The target was the metal-dependent hydrolase YbeY from a species of Ningiella.

Target sequence: MHIELQRVLAAGPTEADIQHWVEVALHHEQRENIELTLRIVDEAESMALNHQYRHKDYATNVLSFTYDIPAEVEIELLGDLVICAPVVQREAAEQGKSEQAHWAHMIVHGLLHLLGFDHLNDADAKEMEAHEISILMQLEFTNPYDISETEG

Starting minibinder: NGELFYVDPENDFGGIYLKKALKKLLKELESSKDRKSARTKRRIKLIKELLASKKGFKIRAPKAN

Modelled complex:
């Protein structure tokens, strides 16, 4: 497993924590030998990317980029995650969550998108959320979809 | 909607890394003992086509939370 970690600003979890969270999530999903890029950015870059690729005029917490590469190439690069540190920090404060818990949730959420999960309908959303909850609780975080959750 | 987008392998952070990973794989395949097999030749051809694309690397519309 390899994470190409890039920081536009000095923010977000340690590389050791990120590696641990991604390793647990990939093991939960029965995946091995995976590579990904994780880029921690400011609001300006998040907004520019969200505008360019999704036609939205605001910064967002996480963007997941999946490459359309022929399967016959057999490359192990899963894709890219772009996470906006100021948005994650603000959301954690607003929701009464620890920054570590909210960062882990955003990374796991983005990773599941790279693995092919989505939430376009209720059944897919419930499945994706169940995977998120299971992974995060294995990491000893609380259920992120519970408003009254506390840090463990 | 299935709208397709491209990332620039020279300037976009993920495109730069994917380009590096493809070049590494290409080097490994071209020096492989089975480099003359039909499967390896096809993989080499596909990687070279990806690296030569003037449009860059193809992605689907990114997903958000």
């Amino acid at each position: 497993m390899h994470i190409e970690l890039q920081r536009v600003l000095a923010a977000g979890p340690t590389e050791a924590d990120i590696q641990h969270w991604v390793e647990v999530a990939l093991h939960h999903e029965q995946r091995e030998n995976i590579e990904l890029t994780l880029r921690i950015v400011d609001e300006a870059e998040s907004m520019a990317l969200n505008h360019q690729y999704r036609h939205k005029d605001y910064a967002t917490n996480v963007l997941s980029f999946t490459y359309d590469i022929p399967a016959e190439v057999e490359i192990e690069l899963l894709g890219d995650l772009v996470i906006c540190a100021p948005v994650v920090q603000r959301e954690a404060a607003e929701q009464g969550k620890s920054e570590q818990a909210h960062w882990a949730h955003m990374i796991v959420h983005g990773l599941l998108h790279l693995l092919g999960f989505d939430h376009l309908n209720d059944a897919d959303a419930k499945e994706m959320e169940a995977h998120e909850i299971s992974i995060l609780m294995q990491l000893e975080f609380t259920n992120p979809y519970d408003i009254s959750e506390t840090e463990g | 909607n299935g709208e397709l987008f491209y990332v620039d392998p020279e300037n976009d952070f993920g495109g730069i890394y994917l380009k590096k990973a493809l070049k590494k794989l290409l080097k490994e395949l071209e020096s492989s003992k089975d480099r003359k097999s039909a499967r390896t030749k096809r993989r080499i051809k596909l990687i070279k086509e990806l690296l030569a694309s003037k449009k860059g690397f193809k992605i689907r519309a990114p997903k958000a939370n």

Nothing here was measured: every structure and every effect on binding is a prediction.

## Trial 1: positions 13, 14 and 22

A binder with Phe13 to Lys, Gly14 to Ala and Leu22 to Tyr was predicted to bind about as strongly as the incumbent, the best design so far and here the starting one. All three sat in the first helix. Phe13 had packed against the target's Gln6, Thr37, Arg39, Asp80 and Val82; lysine reached the target's Glu45 but brought like charge near Arg39. Ala14 traded a backbone hydrogen bond to the target's Tyr67 for packing on its Tyr53 and Phe65, while Tyr22 only grazed the target. Gains and losses may have cancelled, and the incumbent stayed.

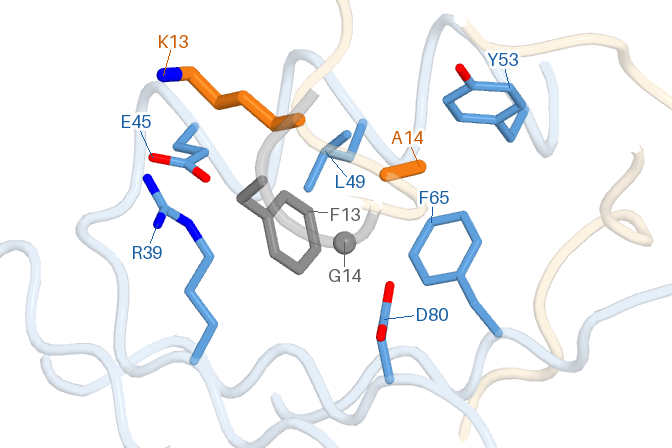
Phe13 to Lys and Gly14 to Ala near the target's Arg39, Glu45 and Phe65, with old side chains gray, new ones orange and target residues blue. The close-ups each come from a single predicted structure, whose polar contacts are dashed; the text goes by what most predictions agree on, which may be fewer bonds.

## Trial 2: position 25

In a word, the predicted effect of Leu25 to Met was neutral. Both side chains packed from the first helix onto the target's Ile75, suggesting that either flexible or branched nonpolar groups could serve. Leucine was retained.

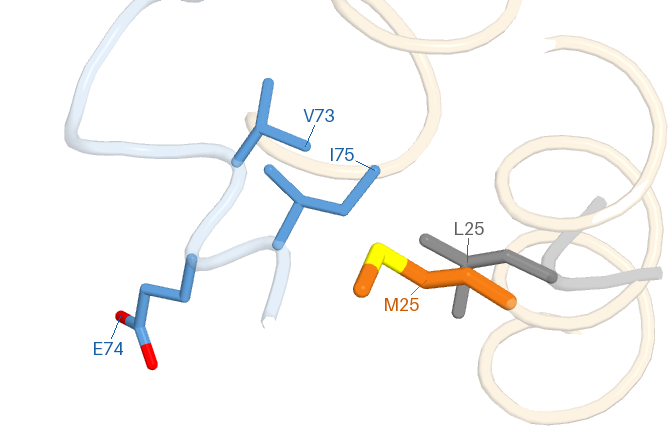
Leu25 to Met beside the target's Val73, Glu74 and Ile75.

## Trial 3: positions 5, 13, 18 and 64

Carrying Phe5 to Trp, Phe13 to Glu, Leu18 to Met and Ala64 to Val, the binder formed a far weaker predicted interaction than the incumbent. The pose shifted, and neither Trp5 nor Glu13 held a steady contact. Met18 kept the target's Tyr67 but lost its Ile69 and Leu77, and Val64 in the tail lost a backbone hydrogen bond to the target's His113. The damage was too widespread to assign, and no swap was kept.

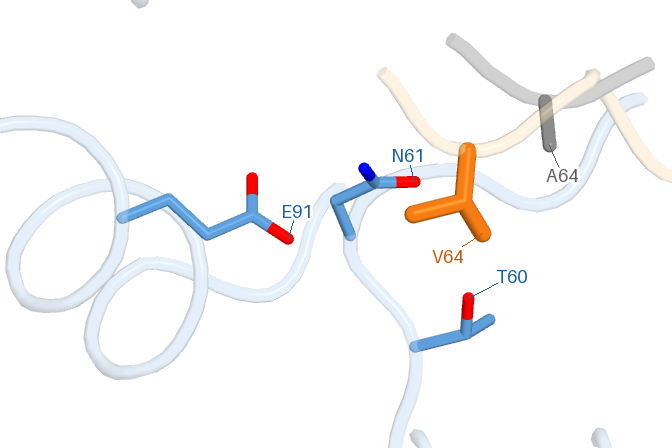
Ala64 to Val near the target's Thr60 and Asn61, with the old binder laid onto the new pose.

## Trial 4: position 17

With Tyr17 to Phe, the modelled binder appeared to hold the target just as tightly. Losing the hydroxyl removed a hydrogen bond to the target's Glu35, but the ring still packed on that residue, Glu4 and Leu77, and added His2. The bond therefore seemed dispensable, although tyrosine stayed.

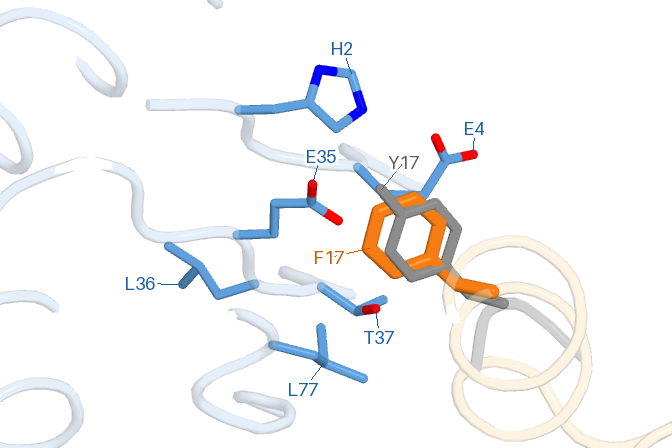
Tyr17 to Phe among the target's His2, Glu4, Glu35 and Leu77.

## Trial 5: positions 13, 17 and 43

With Phe13 to Glu, Tyr17 to Asn and Arg43 to Phe in place, predicted binding was far weaker than the incumbent's. No reliable pose emerged, so the new contacts were unknown. The swaps removed two packing rings and an arginine in the second helix that had hydrogen-bonded to the backbone of the target's Val73. All were discarded without individual blame.

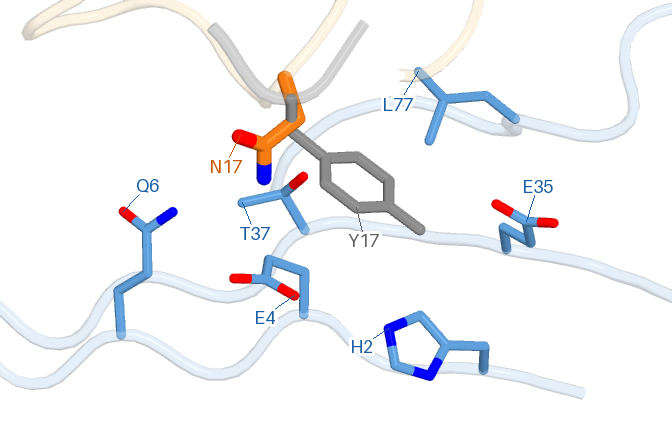
Tyr17 to Asn near the target's Glu4, Glu35 and Leu77, with the variant laid onto the earlier pose.

## Trial 6: positions 3, 13 and 14

The variant with Glu3 to His, Phe13 to His and Gly14 to Phe was predicted to bind more strongly than the incumbent. His13 hydrogen-bonded to the target's Arg39, while Phe14 covered its Leu49, Phe65, Asp80 and Val82, partly taking over from the old Phe13. His3 made no steady contact, and the binder's Arg60 gained a salt bridge to the target's Asp68. Covering the largely nonpolar patch may have helped, though no swap was isolated. This became the incumbent.

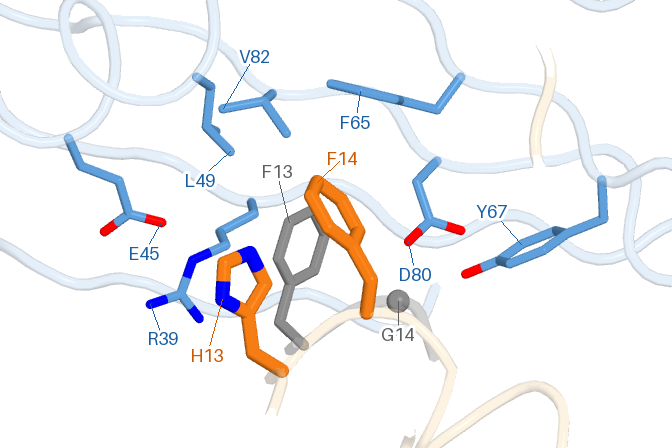
Phe13 to His and Gly14 to Phe beside the target's Arg39, Leu49, Phe65 and Val82.

## Trial 7: positions 13, 14 and 62

For His13 to Phe, Phe14 to Val and Pro62 to Ile, the predicted verdict was worse. Phe13 reached the target's Leu49 and Val82 but gave up the hydrogen bond to its Arg39, and Val14 touched only its Phe65. Pro62 had nestled against the target's Tyr53, Arg54, Leu63 and Phe65; isoleucine moved to its His113 and took over the backbone bond from the binder's Lys63 to the target's Ser64. This slippage of the tail may have contributed. The incumbent stood.

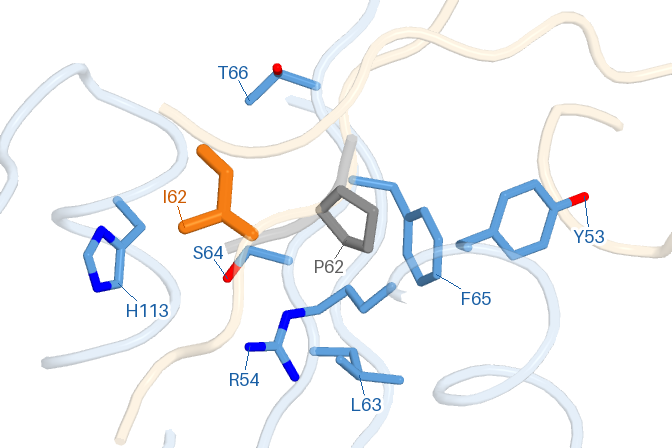
Pro62 to Ile near the target's Tyr53, Ser64, Phe65 and His113.

## Trial 8: position 14

Carrying Phe14 to Gln, the binder formed a stronger predicted interaction than the incumbent. Glutamine kept the packing on the target's Phe65, gave up its Leu49, Asp80 and Val82, and restored the backbone hydrogen bond to its Tyr67. The contacts did not fully explain the gain, but a large ring was evidently unnecessary here. Gln14 was carried forward.

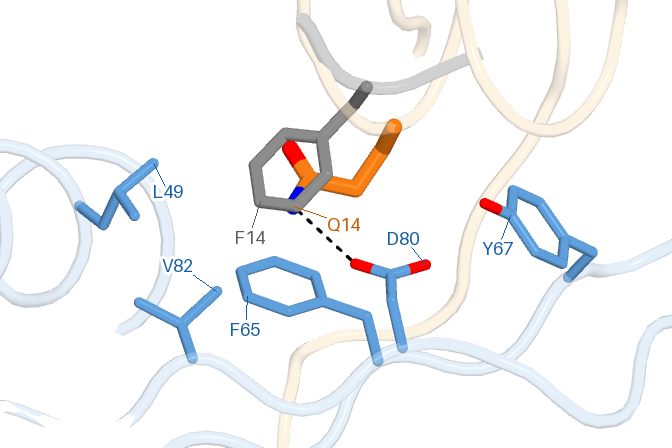
Phe14 to Gln beside the target's Phe65 and Tyr67.

## Trial 9: positions 3, 13, 17 and 50

With His3 to Glu, His13 to Phe, Tyr17 to Asn and Leu50 to Gln, the modelled binder appeared to grip more tightly. Glu3 hydrogen-bonded to the target's His55, and Phe13 spread across its Arg39, Leu49, Phe65, Asp80 and Val82. Tyr17 had by now lain against the target's Gln6, Thr37 and Asp80, hydrogen-bonding only to Gln6; asparagine's amide bonded to each, a plausible fit for these polar strand residues. Gln50 kept the target's Ile69 but lost its Pro70, and the binder's Lys20 gained a salt bridge to the target's Glu4. The swaps entered the incumbent together, sharing the credit.

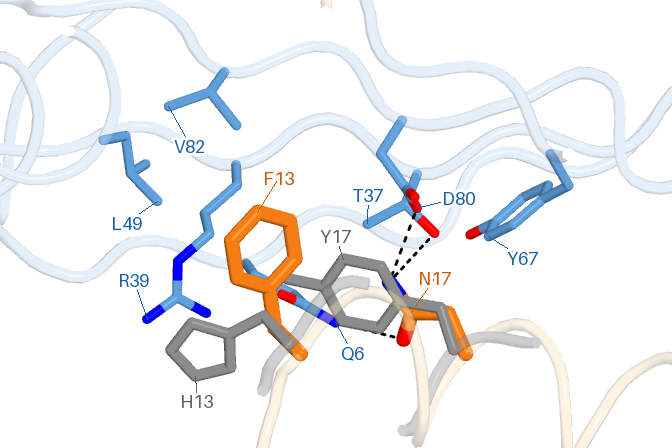
Tyr17 to Asn and His13 to Phe against the target's Gln6, Thr37, Arg39, Asp80 and Val82.

## Trial 10: position 3

With Glu3 to Ala in place, predicted binding was weaker than the incumbent's. Alanine could not make the hydrogen bond from this loop to the target's His55, and the binder's Phe13 and Gln14 also left the target's Phe65. The glutamate may have helped seat the binder beyond its own contact, and it was retained.

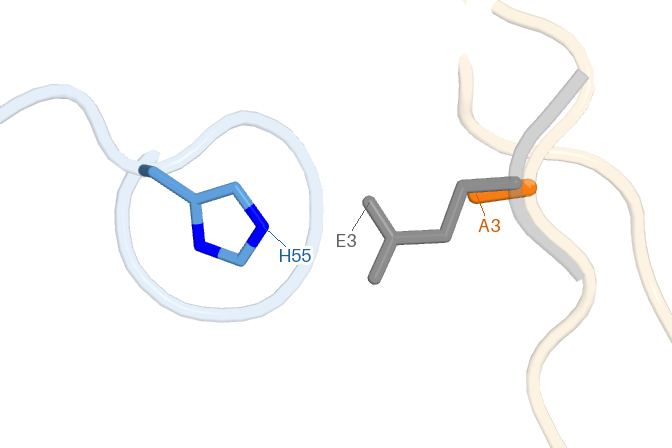
Glu3 to Ala beside the target's His55.

## Trial 11: positions 5, 13, 50 and 62

A variant combining Phe5 to Ser, Phe13 to Asp, Gln50 to Ala and Pro62 to Val was predicted to bind far less strongly than the incumbent. The pose moved. Ser5 lost the target's Tyr53, Asp13 found no steady partner, Ala50 merely brushed the target's Ile69, and Val62 shifted to its His113. Replacing two rings with small polar groups probably cost much nonpolar packing. Nothing was kept.

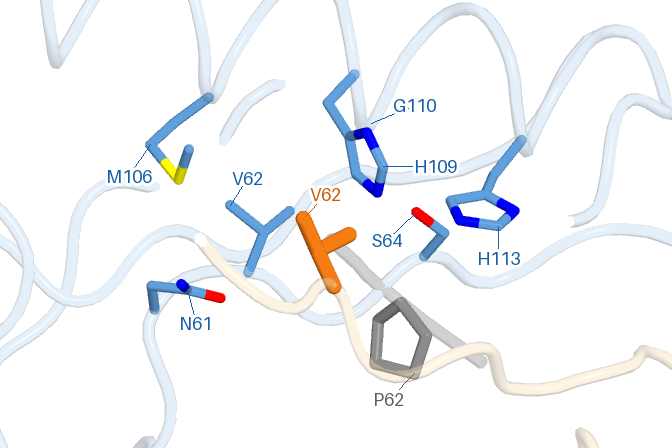
Pro62 to Val near the target's Ser64 and His113, with the old binder laid onto the new pose.

## Trial 12: positions 13, 14, 20 and 21

Taken together, Phe13 to Met, Gln14 to Ser, Lys20 to Gln and Ala21 to Met came out far worse in prediction. Met13 touched only the target's Gln6 and Arg39, Ser14 lost its Phe65, and uncharged Gln20 forfeited the salt bridge to its Glu4. Met21 added packing on the target's Glu35, apparently too little to compensate. The incumbent remained.

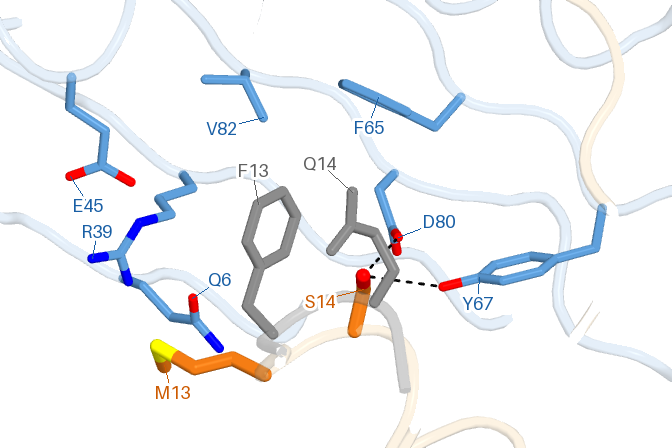
Phe13 to Met and Gln14 to Ser near the target's Gln6, Arg39, Phe65 and Tyr67.

## Trial 13: positions 13, 24, 39 and 58

Carrying Phe13 to Met, Lys24 to Val, Arg39 to Glu and Lys58 to Asn, the binder formed a much weaker predicted interaction. Methionine again missed the target's Leu49, Phe65 and Val82. Reversing the charge at binder position 39 turned a salt bridge with the target's Glu74 into a likely repulsion. Asn58 lost the salt bridge to the target's Asp68, while position 24 had scant contact to lose. The set was dropped.

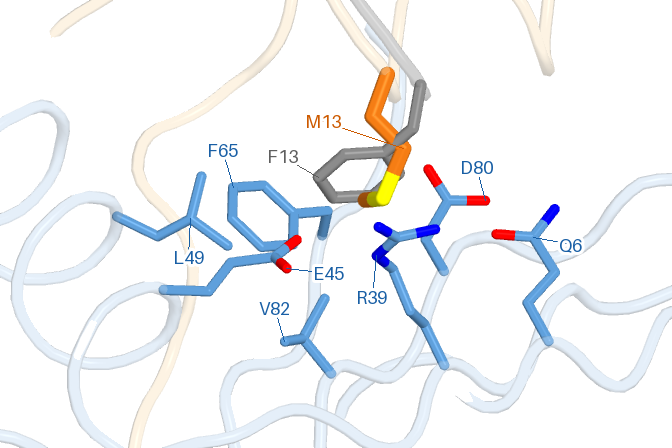
Phe13 to Met near the target's Arg39, Phe65, Asp80 and Val82.

## Trial 14: positions 13, 14, 21 and 22

With Phe13 to Leu, Gln14 to Tyr, Ala21 to Gln and Leu22 to Tyr, the modelled binder appeared to bind far less tightly. Leu13 hardly reached the target. Tyr14 took over part of its patch and hydrogen-bonded to the target's Glu45, but lost the backbone bond to its Tyr67. Gln21 left the target's Ile75 and Leu77 for its Glu35, and Tyr22 added its Ile69. The new contacts seemingly could not replace the old, and the incumbent held.

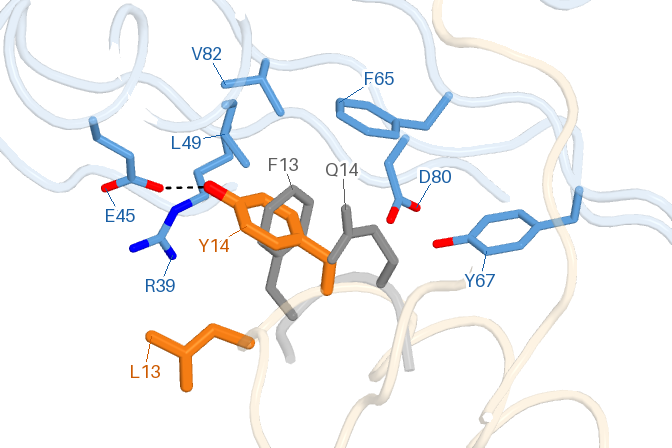
Gln14 to Tyr and Phe13 to Leu near the target's Arg39, Glu45, Leu49 and Val82.

## Trial 15: positions 3, 22, 58 and 61

With Glu3 to Phe, Leu22 to Val, Lys58 to Glu and Ala61 to Leu in place, predicted binding was far weaker. No dependable pose was found. Phenylalanine could not supply Glu3's hydrogen bond, and Glu58 would have faced like charge on the target's Asp68, but these explanations remained conjecture. None of the swaps survived.

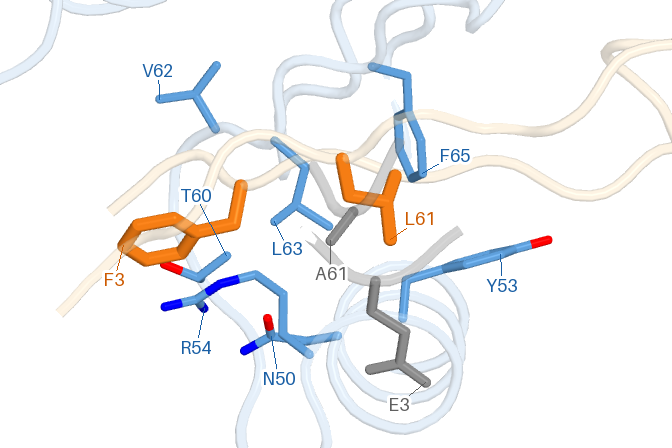
Glu3 to Phe and Ala61 to Leu with the target's Tyr53, Arg54 and Phe65, the variant laid onto the earlier pose.

## Trial 16: position 58

The Lys58 to Leu variant was predicted to bind about as strongly as the incumbent. This second-strand residue lost its packing and salt bridge with the target's Asp68 but kept their backbone hydrogen bond. The side chain seemed expendable, perhaps because the binder's Arg60 also paired with that aspartate. Lysine stayed.

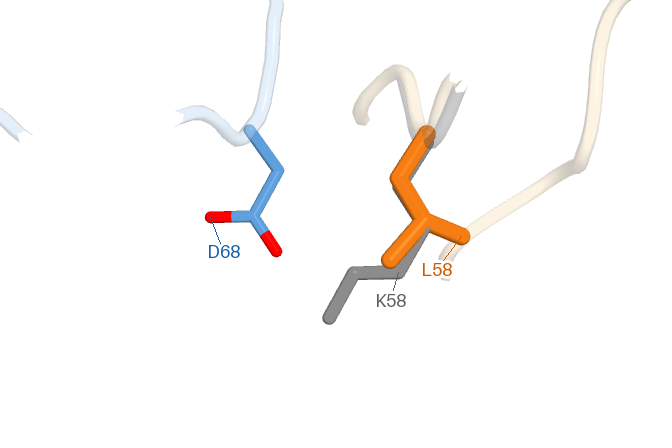
Lys58 to Leu beside the target's Asp68.

## Trial 17: positions 5, 60 and 63

The predicted verdict on Phe5 to Tyr, Arg60 to Val and Lys63 to Leu was far worse. Tyr5 still packed on the target's Tyr53, and both other positions kept their backbone pairing. However, Val60 lost side-chain bonds to the target's Thr66, Tyr67 and Asp68, and Leu63 lost the salt bridge to its Asp118. Removing both positive charges was the likeliest cause, and the swaps were discarded.

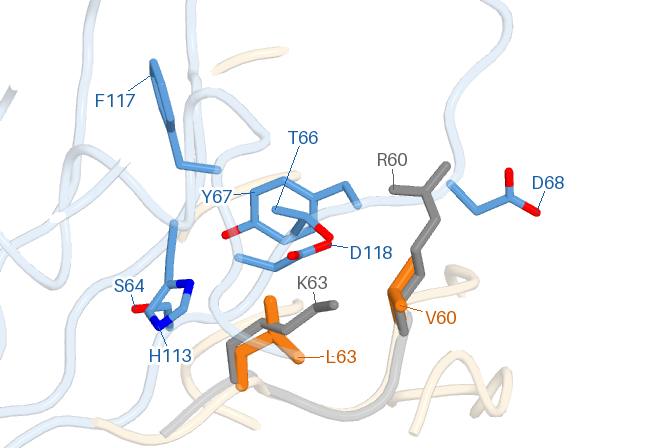
Lys63 to Leu and Arg60 to Val along the target's Ser64, Thr66, Asp68 and Asp118.

## Trial 18: position 22

Carrying Leu22 to Arg, the binder formed a far weaker predicted interaction than the incumbent. Leucine had packed on the target's Ile75; arginine lay instead against its Tyr67 and Leu77. The pose shifted, and the binder's Phe13 lost the target's Phe65, Asp80 and Val82. Since tyrosine had been tolerated in trial 1, charge in this nonpolar region was a likelier problem than size. Leucine remained.

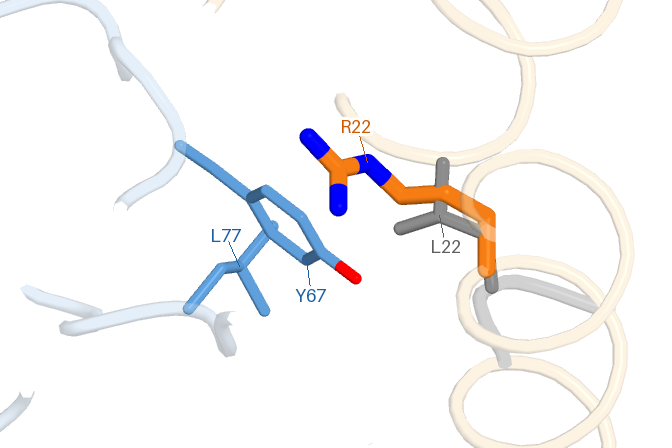
Leu22 to Arg near the target's Tyr67 and Leu77, with the old binder laid onto the new pose.

## The final design and the target's preferences

The best design came from trial 9. It differed from the start by Gly14 to Gln, Tyr17 to Asn and Leu50 to Gln, and was predicted to bind far better, with a confidently modelled interface.

Final sequence: NGELFYVDPENDFQGINLKKALKKLLKELESSKDRKSARTKRRIKLIKEQLASKKGFKIRAPKAN

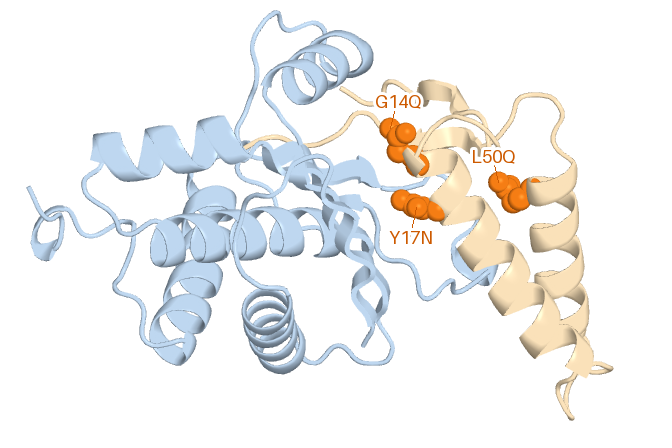
The final complex, with the target pale blue, the binder pale orange and side chains that differ from the start as orange spheres.

On the binder's first helix, the predictions favored Phe13 over the target's Leu49, Phe65 and Val82, Gln14 beside it, and Asn17 facing the target's Gln6, Thr37 and Asp80. Of these, only glutamine's benefit was isolated. Uncharged, largely nonpolar side chains at binder positions 22 and 25 suited the target's Ile75, and the binder's Glu3 suited the target's His55.

The second strand and tail paired with the target's backbone at Ser64, Thr66 and Asp68. The favored designs kept Pro62 against the target's Tyr53 and Phe65, with Arg60 and Lys63 facing its aspartates, whereas Lys58 was replaceable.

The predictions argued most directly against arginine at binder position 22 and against trimming Glu3 to alanine. On the weaker evidence of combined swaps, they also disfavored acidic or aliphatic residues at 13, replacing Pro62, and removing or reversing the positive charges at 39, 60 and 63.